Researcher: The target is a bacterial cation transporter, possibly just one domain of it: MGKNIKEIKFQAEGITCTACAIDMENILLDKKGVLDVSVSYMEGLINICYAPDEIDRRDIIYNLRKLGLKIKPLSG

The starting antibody Fv, numbered sequentially along each chain, is: VH: QVQLQQSGAELVRPGASVTLSCKASGYTSTIHNIHWVKQTPVHGLEWIGTIQLKYGLAAYNQKFKGKAILTAGKSSSTAYMELRSLTSEDSAVYYCTGRYDDIFYWGQGTLVTVSA VL: DVVMTQTPLSLPVSLGDQASISCRSSQSSELELLFAEYHWYLQKPGQSPNLLIYKISNRASGVPDRFSGSGSGTDFTLKISRVEAEDLGVYFCSQYLAYPSTFGGGTKLEIK

Predicted starting complex, target first:
Amino acid sequence: MGKNIKEIKFQAEGITCTACAIDMENILLDKKGVLDVSVSYMEGLINICYAPDEIDRRDIIYNLRKLGLKIKPLSG
Amino acid sequence: QVQLQQSGAELVRPGASVTLSCKASGYTSTIHNIHWVKQTPVHGLEWIGTIQLKYGLAAYNQKFKGKAILTAGKSSSTAYMELRSLTSEDSAVYYCTGRYDDIFYWGQGTLVTVSA
Amino acid sequence: DVVMTQTPLSLPVSLGDQASISCRSSQSSELELLFAEYHWYLQKPGQSPNLLIYKISNRASGVPDRFSGSGSGTDFTLKISRVEAEDLGVYFCSQYLAYPSTFGGGTKLEIK
Repeated sequence: MGKNIKEIKFQAEGITCTACAIDMENILLDKKGVLDVSVSYMEGLINICYAPDEIDRRDIIYNLRKLGLKIKPLSG
Repeated sequence: QVQLQQSGAELVRPGASVTLSCKASGYTSTIHNIHWVKQTPVHGLEWIGTIQLKYGLAAYNQKFKGKAILTAGKSSSTAYMELRSLTSEDSAVYYCTGRYDDIFYWGQGTLVTVSA
Repeated sequence: DVVMTQTPLSLPVSLGDQASISCRSSQSSELELLFAEYHWYLQKPGQSPNLLIYKISNRASGVPDRFSGSGSGTDFTLKISRVEAEDLGVYFCSQYLAYPSTFGGGTKLEIK
């Protein structure tokens, strides 16, 4: 219980509207261990705060790709 | 819309524990996490931690680990915060908050007074 | 932790004055600053904080246009062009870029 918190940032292609960004945030926020999601629609940037004991970096990348995004991890 | 309703004020003795509640109502499917914030005149607003309601999964500000315990109610949109081993430094107003996109929801606050 | 340094702590004004409140973030990462997760709240007496400005410069719903936010790098400013009585209270800046989320120390806007 009381998990560590980590952040990871991505450059993303495929975010084409504000409503799409909101839908992506909600889908990601519904995953166990995803604690916060921020999307900069105009810059194509995604920030994800997560509990690493519950969801790891590979799972986050997988879920982003399932949304149809082309992503590139950035140093956080 | 979403409303966050917090439990009433608490007057408690040093060394005791207290549990505060925060109930979300309205379009609660838009709220995934409830966050807790402490407010004192000395330290201002301090983020305590968050709970992912669907899973009961809590994460904490390191400063509040061991002091605060966050839980979620079953079948309801209620979050709980237990404050343990109370001292006068725990006297504060405690808020619960939620976020949907650019909409930030705040409960009305719960005053906790720790007095001998 | 990201420290939000807010000035002034107390801002006495006359009604109709312009007011300006500053906030500085200890966040140094240019990448994180692009997310622009800096917000302003107003807490009126006896109330919870209410969102005023989100993401540096966007007014929340129902917020009059006499409120404006701006920012460059790590420095952020809230301005009130003509202070009205309902604007009195304590103003807080905040960041949601890095956990723990953190808040400025507050600025009490009060009548001289």

Modeller: Every structure and binding effect here is a computer prediction, not a measurement.

Researcher: What does VH His32Pro do in CDR-H1?

Modeller: It leaves predicted binding essentially unchanged. VH His32 hydrogen-bonds to target Asn26 and lies against Leu29 and Asp30, whereas proline keeps no lasting contact. That suggests the histidine's contacts are dispensable. The starting design remains the running best.

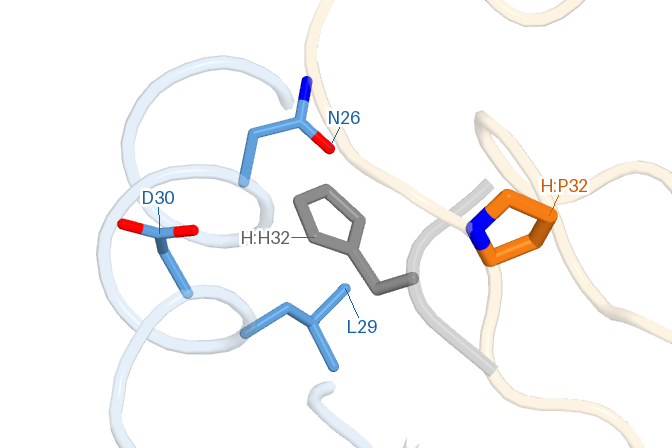
VH His32Pro beside target Asn26, Leu29 and Asp30, with the old side chain gray, the new one orange and the target blue. Only one of the repeated predictions is pictured each time, with dashes for its possible hydrogen bonds; a bond that most other predictions lack is treated as absent in the text.

Researcher: And VL Leu97Phe in CDR-L3?

Modeller: This design is a poorer predicted binder. Both side chains only graze target Glu7 and Asn47. Farther away, VH Gln52 loses its hydrogen bonds to the target backbone at Lys31, Gly33 and Val34. The larger ring may therefore act indirectly, by changing how the Fv sits.

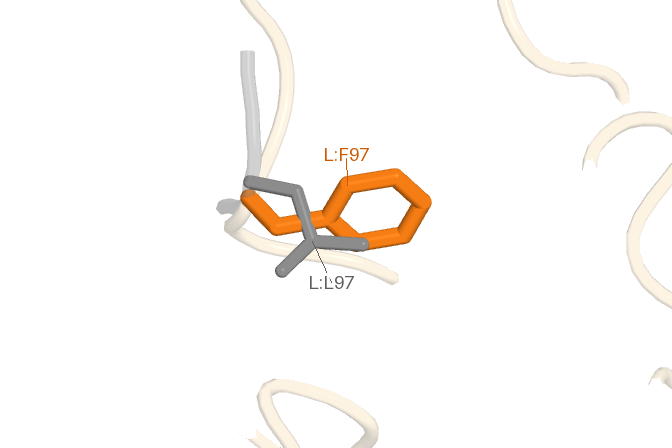
VL Leu97Phe, with no target residue near enough to draw.

Researcher: How about VH His32Tyr?

Modeller: It performs about like the running best in silico and is not kept. Tyrosine rests against target Asn26, Leu29 and Asp30 but lacks the hydrogen bond to Asn26. As with proline, giving up that bond seems to cost little, and a bigger ring brings no evident benefit.

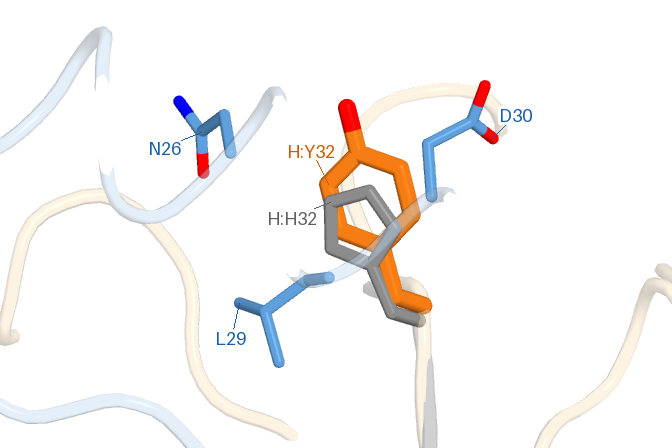
VH His32Tyr with target Asn26, Leu29 and Asp30.

Researcher: What happens with VH Lys54His in CDR-H2?

Modeller: It is predicted to weaken binding. VH Lys54 forms a salt bridge with target Asp30, while histidine makes no persistent contact. Being shorter and mostly uncharged, it probably cannot stand in for lysine beside this carboxylate.

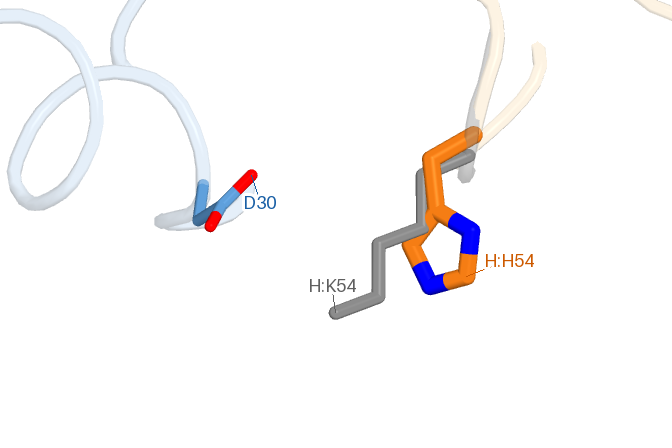
VH Lys54His with target Asp30.

Researcher: And VH Thr50Ser, in the same loop?

Modeller: The modelled interface deteriorates. Neither residue holds a stable contact with the target, so the contacts do not explain the result. Threonine's extra methyl group might help support the loop, but that is conjecture.

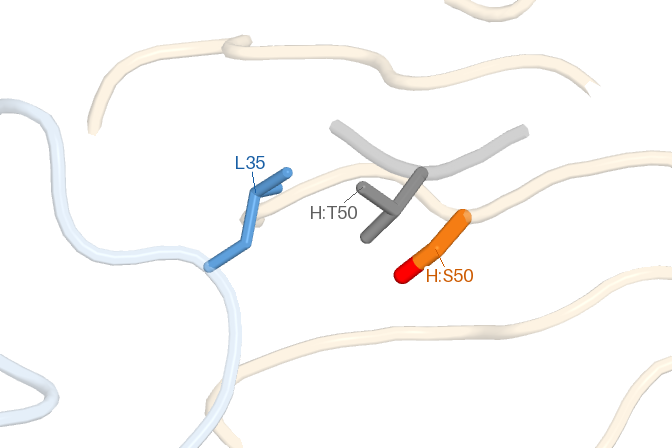
VH Thr50Ser with target Leu35.

Researcher: What about VH Tyr55Lys, also in CDR-H2?

Modeller: It underperforms in silico. VH Tyr55 hydrogen-bonds to the backbone of target Asp30 and leans on Lys31 and Lys32. The new lysine finds no lasting partner, the pose shifts, and VH Gln52 loses its bonds to the target backbone at Lys31, Gly33 and Val34. A ring can lie along the hydrocarbon stems of target lysines, and losing that support plausibly unsettles the loop.

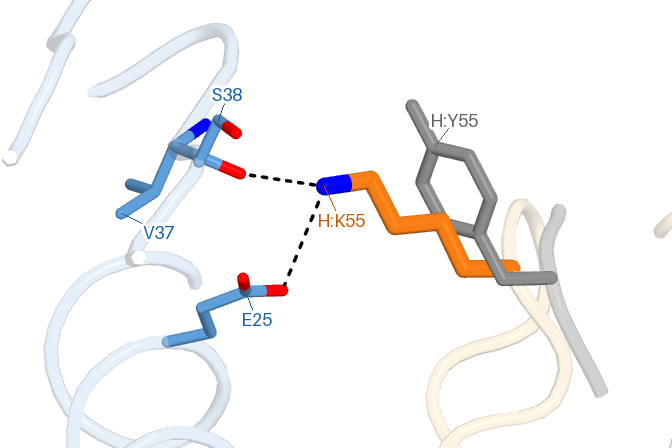
VH Tyr55Lys, with the old binder laid onto the new pose and target Glu25, Val37 and Ser38 drawn.

Researcher: And VH Tyr55Pro?

Modeller: It is predicted to diminish binding sharply. No reliable binding arrangement emerges, so there are no new contacts to read. Like lysine, proline removes the ring and hydroxyl, and it may additionally distort the loop's backbone. The starting design is still the running best.

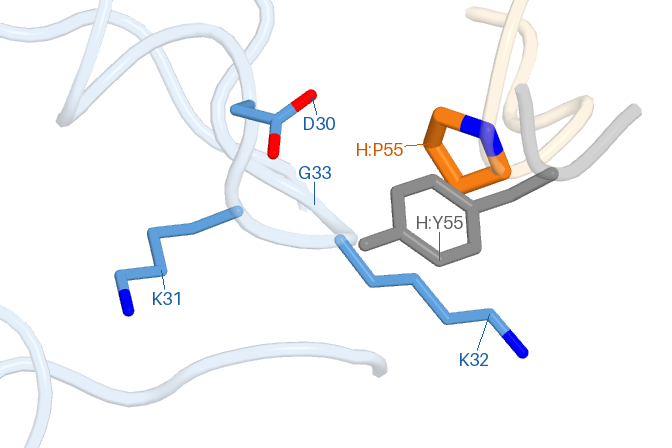
VH Tyr55Pro laid onto the earlier design's pose, with target Asp30, Lys31, Lys32 and Gly33.

Researcher: What does VL Ala98Gly do in CDR-L3?

Modeller: The modelled interface improves, and this becomes the running best. Alanine and glycine both merely brush target Glu7. Elsewhere, VH Asn33 gains contact with target Leu35, while VL Tyr99 loses its hydrogen bond to target Asp36. The loop may settle differently without alanine, though the contacts give no clear cause.

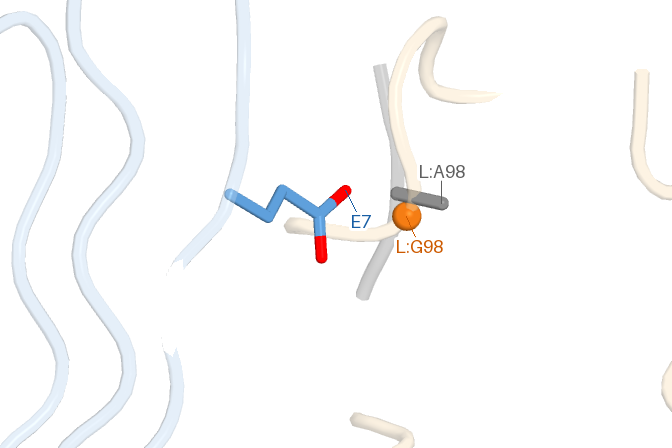
VL Ala98Gly with target Glu7.

Researcher: On that background, what about VH His32Lys?

Modeller: It is predicted to strengthen binding and joins VL Gly98 in the running best. Lysine gives up the hydrogen bond to target Asn26, stays against Asn26 and Leu29, and forms a salt bridge with Asp30. VH Asn33 also gains a hydrogen bond to target Asp36. Since neutral proline and tyrosine make no difference on the starting background, positive charge near Asp30 is the likely advantage.

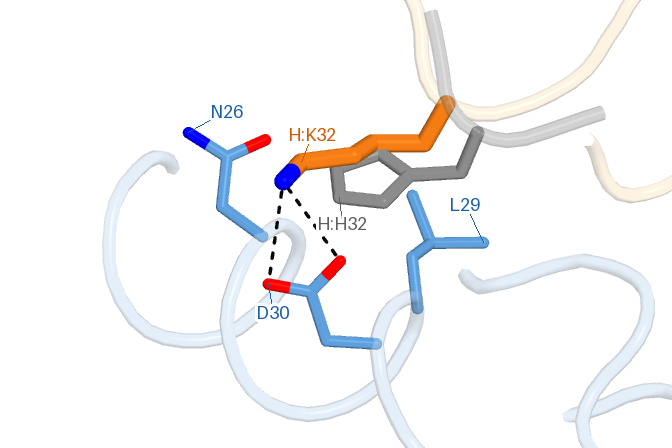
VH His32Lys with target Asn26, Leu29 and Asp30.

Researcher: How does VL Phe35Gly fare in CDR-L1?

Modeller: It is a poorer predicted binder than the running best. The phenyl ring covers target Lys9, Leu45, Ile46, Asn47 and Leu74, while glycine offers only a backbone hydrogen bond to Asn47. VL Leu31 and Glu32 gain backbone bonds to target Lys9, but VH Arg99 loses its salt bridge with target Glu25. The new polar contacts apparently cannot replace a ring buried against this partly hydrophobic surface.

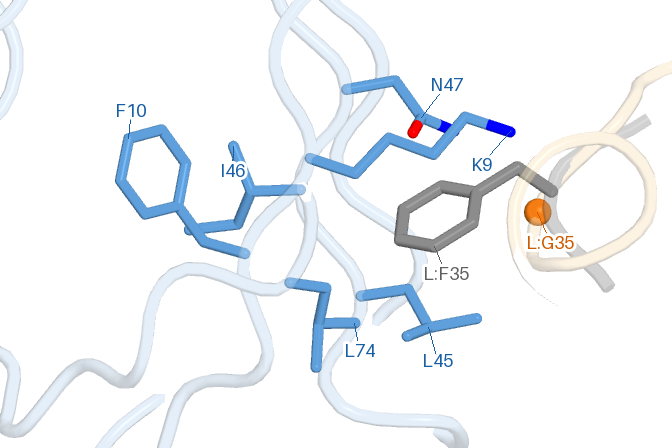
VL Phe35Gly with target Lys9, Phe10, Leu45, Ile46, Asn47 and Leu74.

Researcher: And VH Gln52Arg in CDR-H2?

Modeller: The modelled interface deteriorates badly. Arginine keeps glutamine's hydrogen bond to the backbone of target Leu29 and adds a salt bridge with Asp30, but abandons Leu35. Meanwhile VH Lys32 and Lys54 stop nestling against target Asp30, and VH Leu57 leaves target Val34. Another long cation may crowd a carboxylate that already has partners.

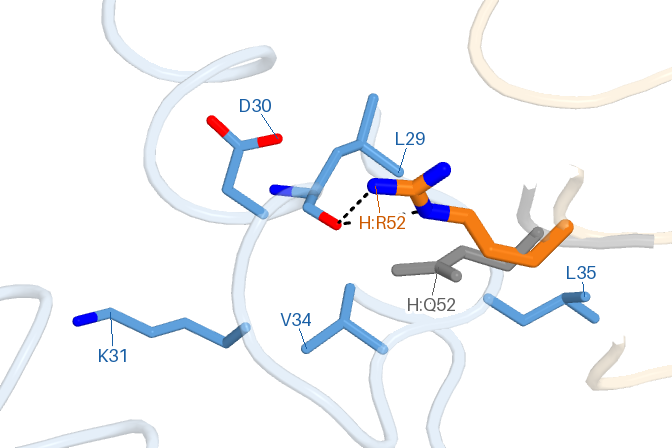
VH Gln52Arg with target Leu29, Asp30, Lys31, Val34 and Leu35.

Researcher: What about VL Pro100Arg in CDR-L3?

Modeller: It is predicted to boost binding and is carried into the running best. Proline has no sustained target contact, whereas arginine forms a salt bridge with target Glu7. VL Leu31 also reaches target Ser75 and Gly76, and VL Tyr99 gains contact with target Ile5. The charge pairing may help, but so may simply freeing the backbone from proline.

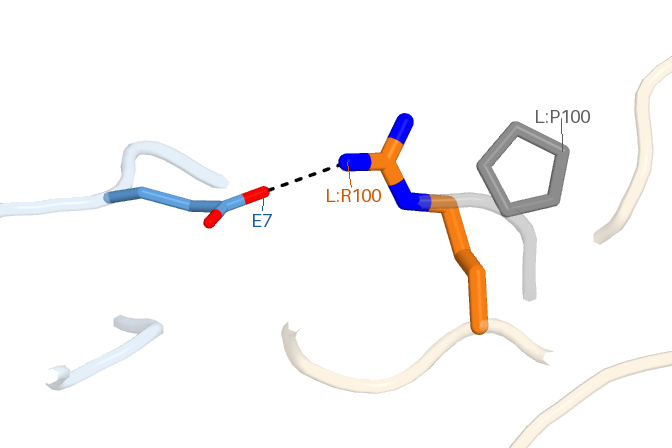
VL Pro100Arg with target Glu7.

Researcher: And VL Gly98Pro?

Modeller: Predicted binding holds about level, so glycine stays. Glycine skims target Glu7, Asp36, Asn47 and Cys49, while proline sits against Asp36 and Asn47, and VH Leu57 loses contact with target Ile5. Because rigid proline does as well, flexibility alone is unlikely to explain glycine's advantage over alanine.

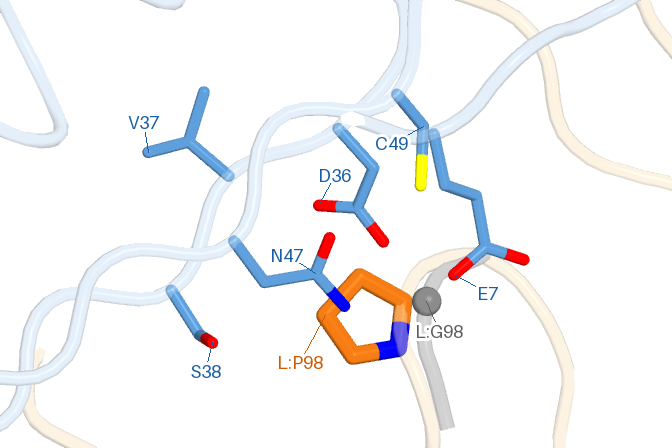
VL Gly98Pro with target Glu7, Asp36, Val37, Ser38, Asn47 and Cys49.

Researcher: What does VL Arg100His do?

Modeller: It roughly matches the running best in silico, and arginine is retained. Histidine loses the salt bridge with target Glu7 and finds no regular partner, while VL Leu31 lets go of target Ser75 and Gly76. Those contacts thus look optional, and the earlier gain may owe more to removing proline.

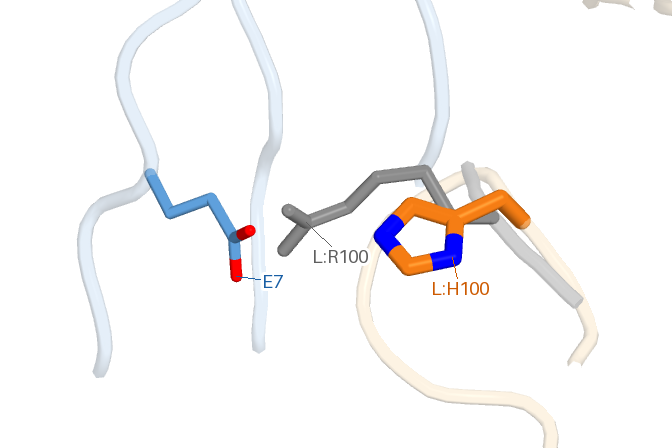
VL Arg100His with target Glu7.

Researcher: How about VL Leu31Met in CDR-L1?

Modeller: The modelled interface is neither better nor worse, so leucine stays. Methionine preserves leucine's contacts with target Lys9 and Leu74 but misses Ser75 and Gly76. Either hydrophobic side chain seems adequate, again suggesting that the target's last residues add little.

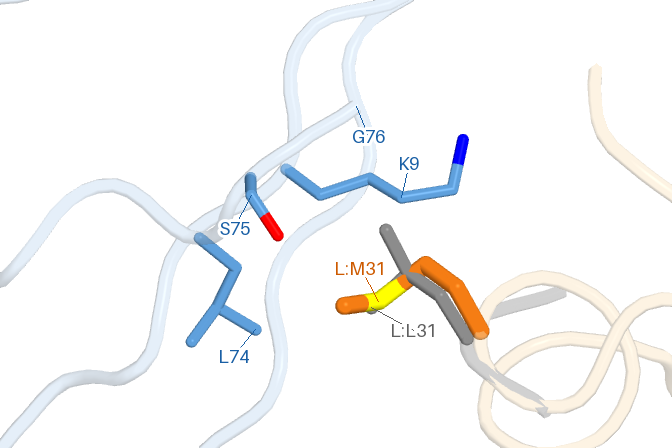
VL Leu31Met with target Lys9, Leu74, Ser75 and Gly76.

Researcher: Which design is best overall?

Modeller: The one carrying VH His32Lys and VL Ala98Gly/Pro100Arg. It is a far better predicted binder than the starting design, with a confidently modelled interface.

Its sequence is: VH: QVQLQQSGAELVRPGASVTLSCKASGYTSTIKNIHWVKQTPVHGLEWIGTIQLKYGLAAYNQKFKGKAILTAGKSSSTAYMELRSLTSEDSAVYYCTGRYDDIFYWGQGTLVTVSA VL: DVVMTQTPLSLPVSLGDQASISCRSSQSSELELLFAEYHWYLQKPGQSPNLLIYKISNRASGVPDRFSGSGSGTDFTLKISRVEAEDLGVYFCSQYLGYRSTFGGGTKLEIK

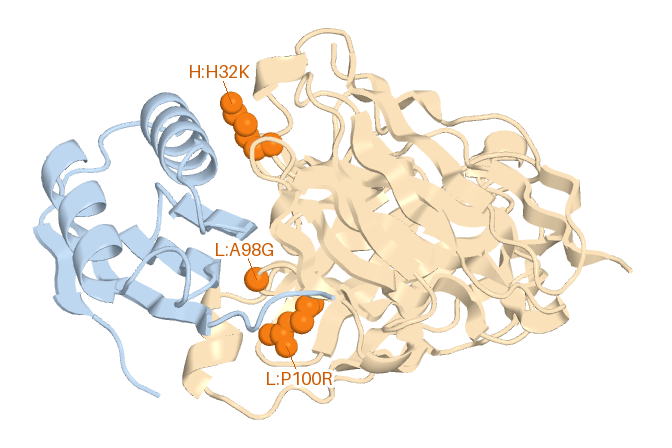
The whole final complex, with the target pale blue, the binder pale orange and side chains that differ from the start as orange spheres.

Researcher: What does this target want from a binder?

Modeller: The predictions favor lysines at VH 32 and 54, beside target Asp30, with glutamine at VH 52 touching Leu35 and bonding to the Leu29 backbone on the target. They also favor aromatic rings at VH Tyr55, against target Lys31 and Lys32, and at VL Phe35, over the target surface around Leu45 and Asn47. VH Leu57 and VL Tyr99 make broad contacts around target Ile5 and Leu35, though no substitution tests them.

In CDR-L3, glycine or proline suits VL 98, and arginine or histidine suits VL 100. In CDR-L1, VL 31 accepts leucine or methionine.

The predictions disfavor stripping either aromatic ring, swapping VH Lys54 for histidine, or putting arginine at VH 52, despite its extra salt bridge. Residues with little direct contact also deserve care, since VH Thr50Ser and VL Leu97Phe both weaken predicted binding.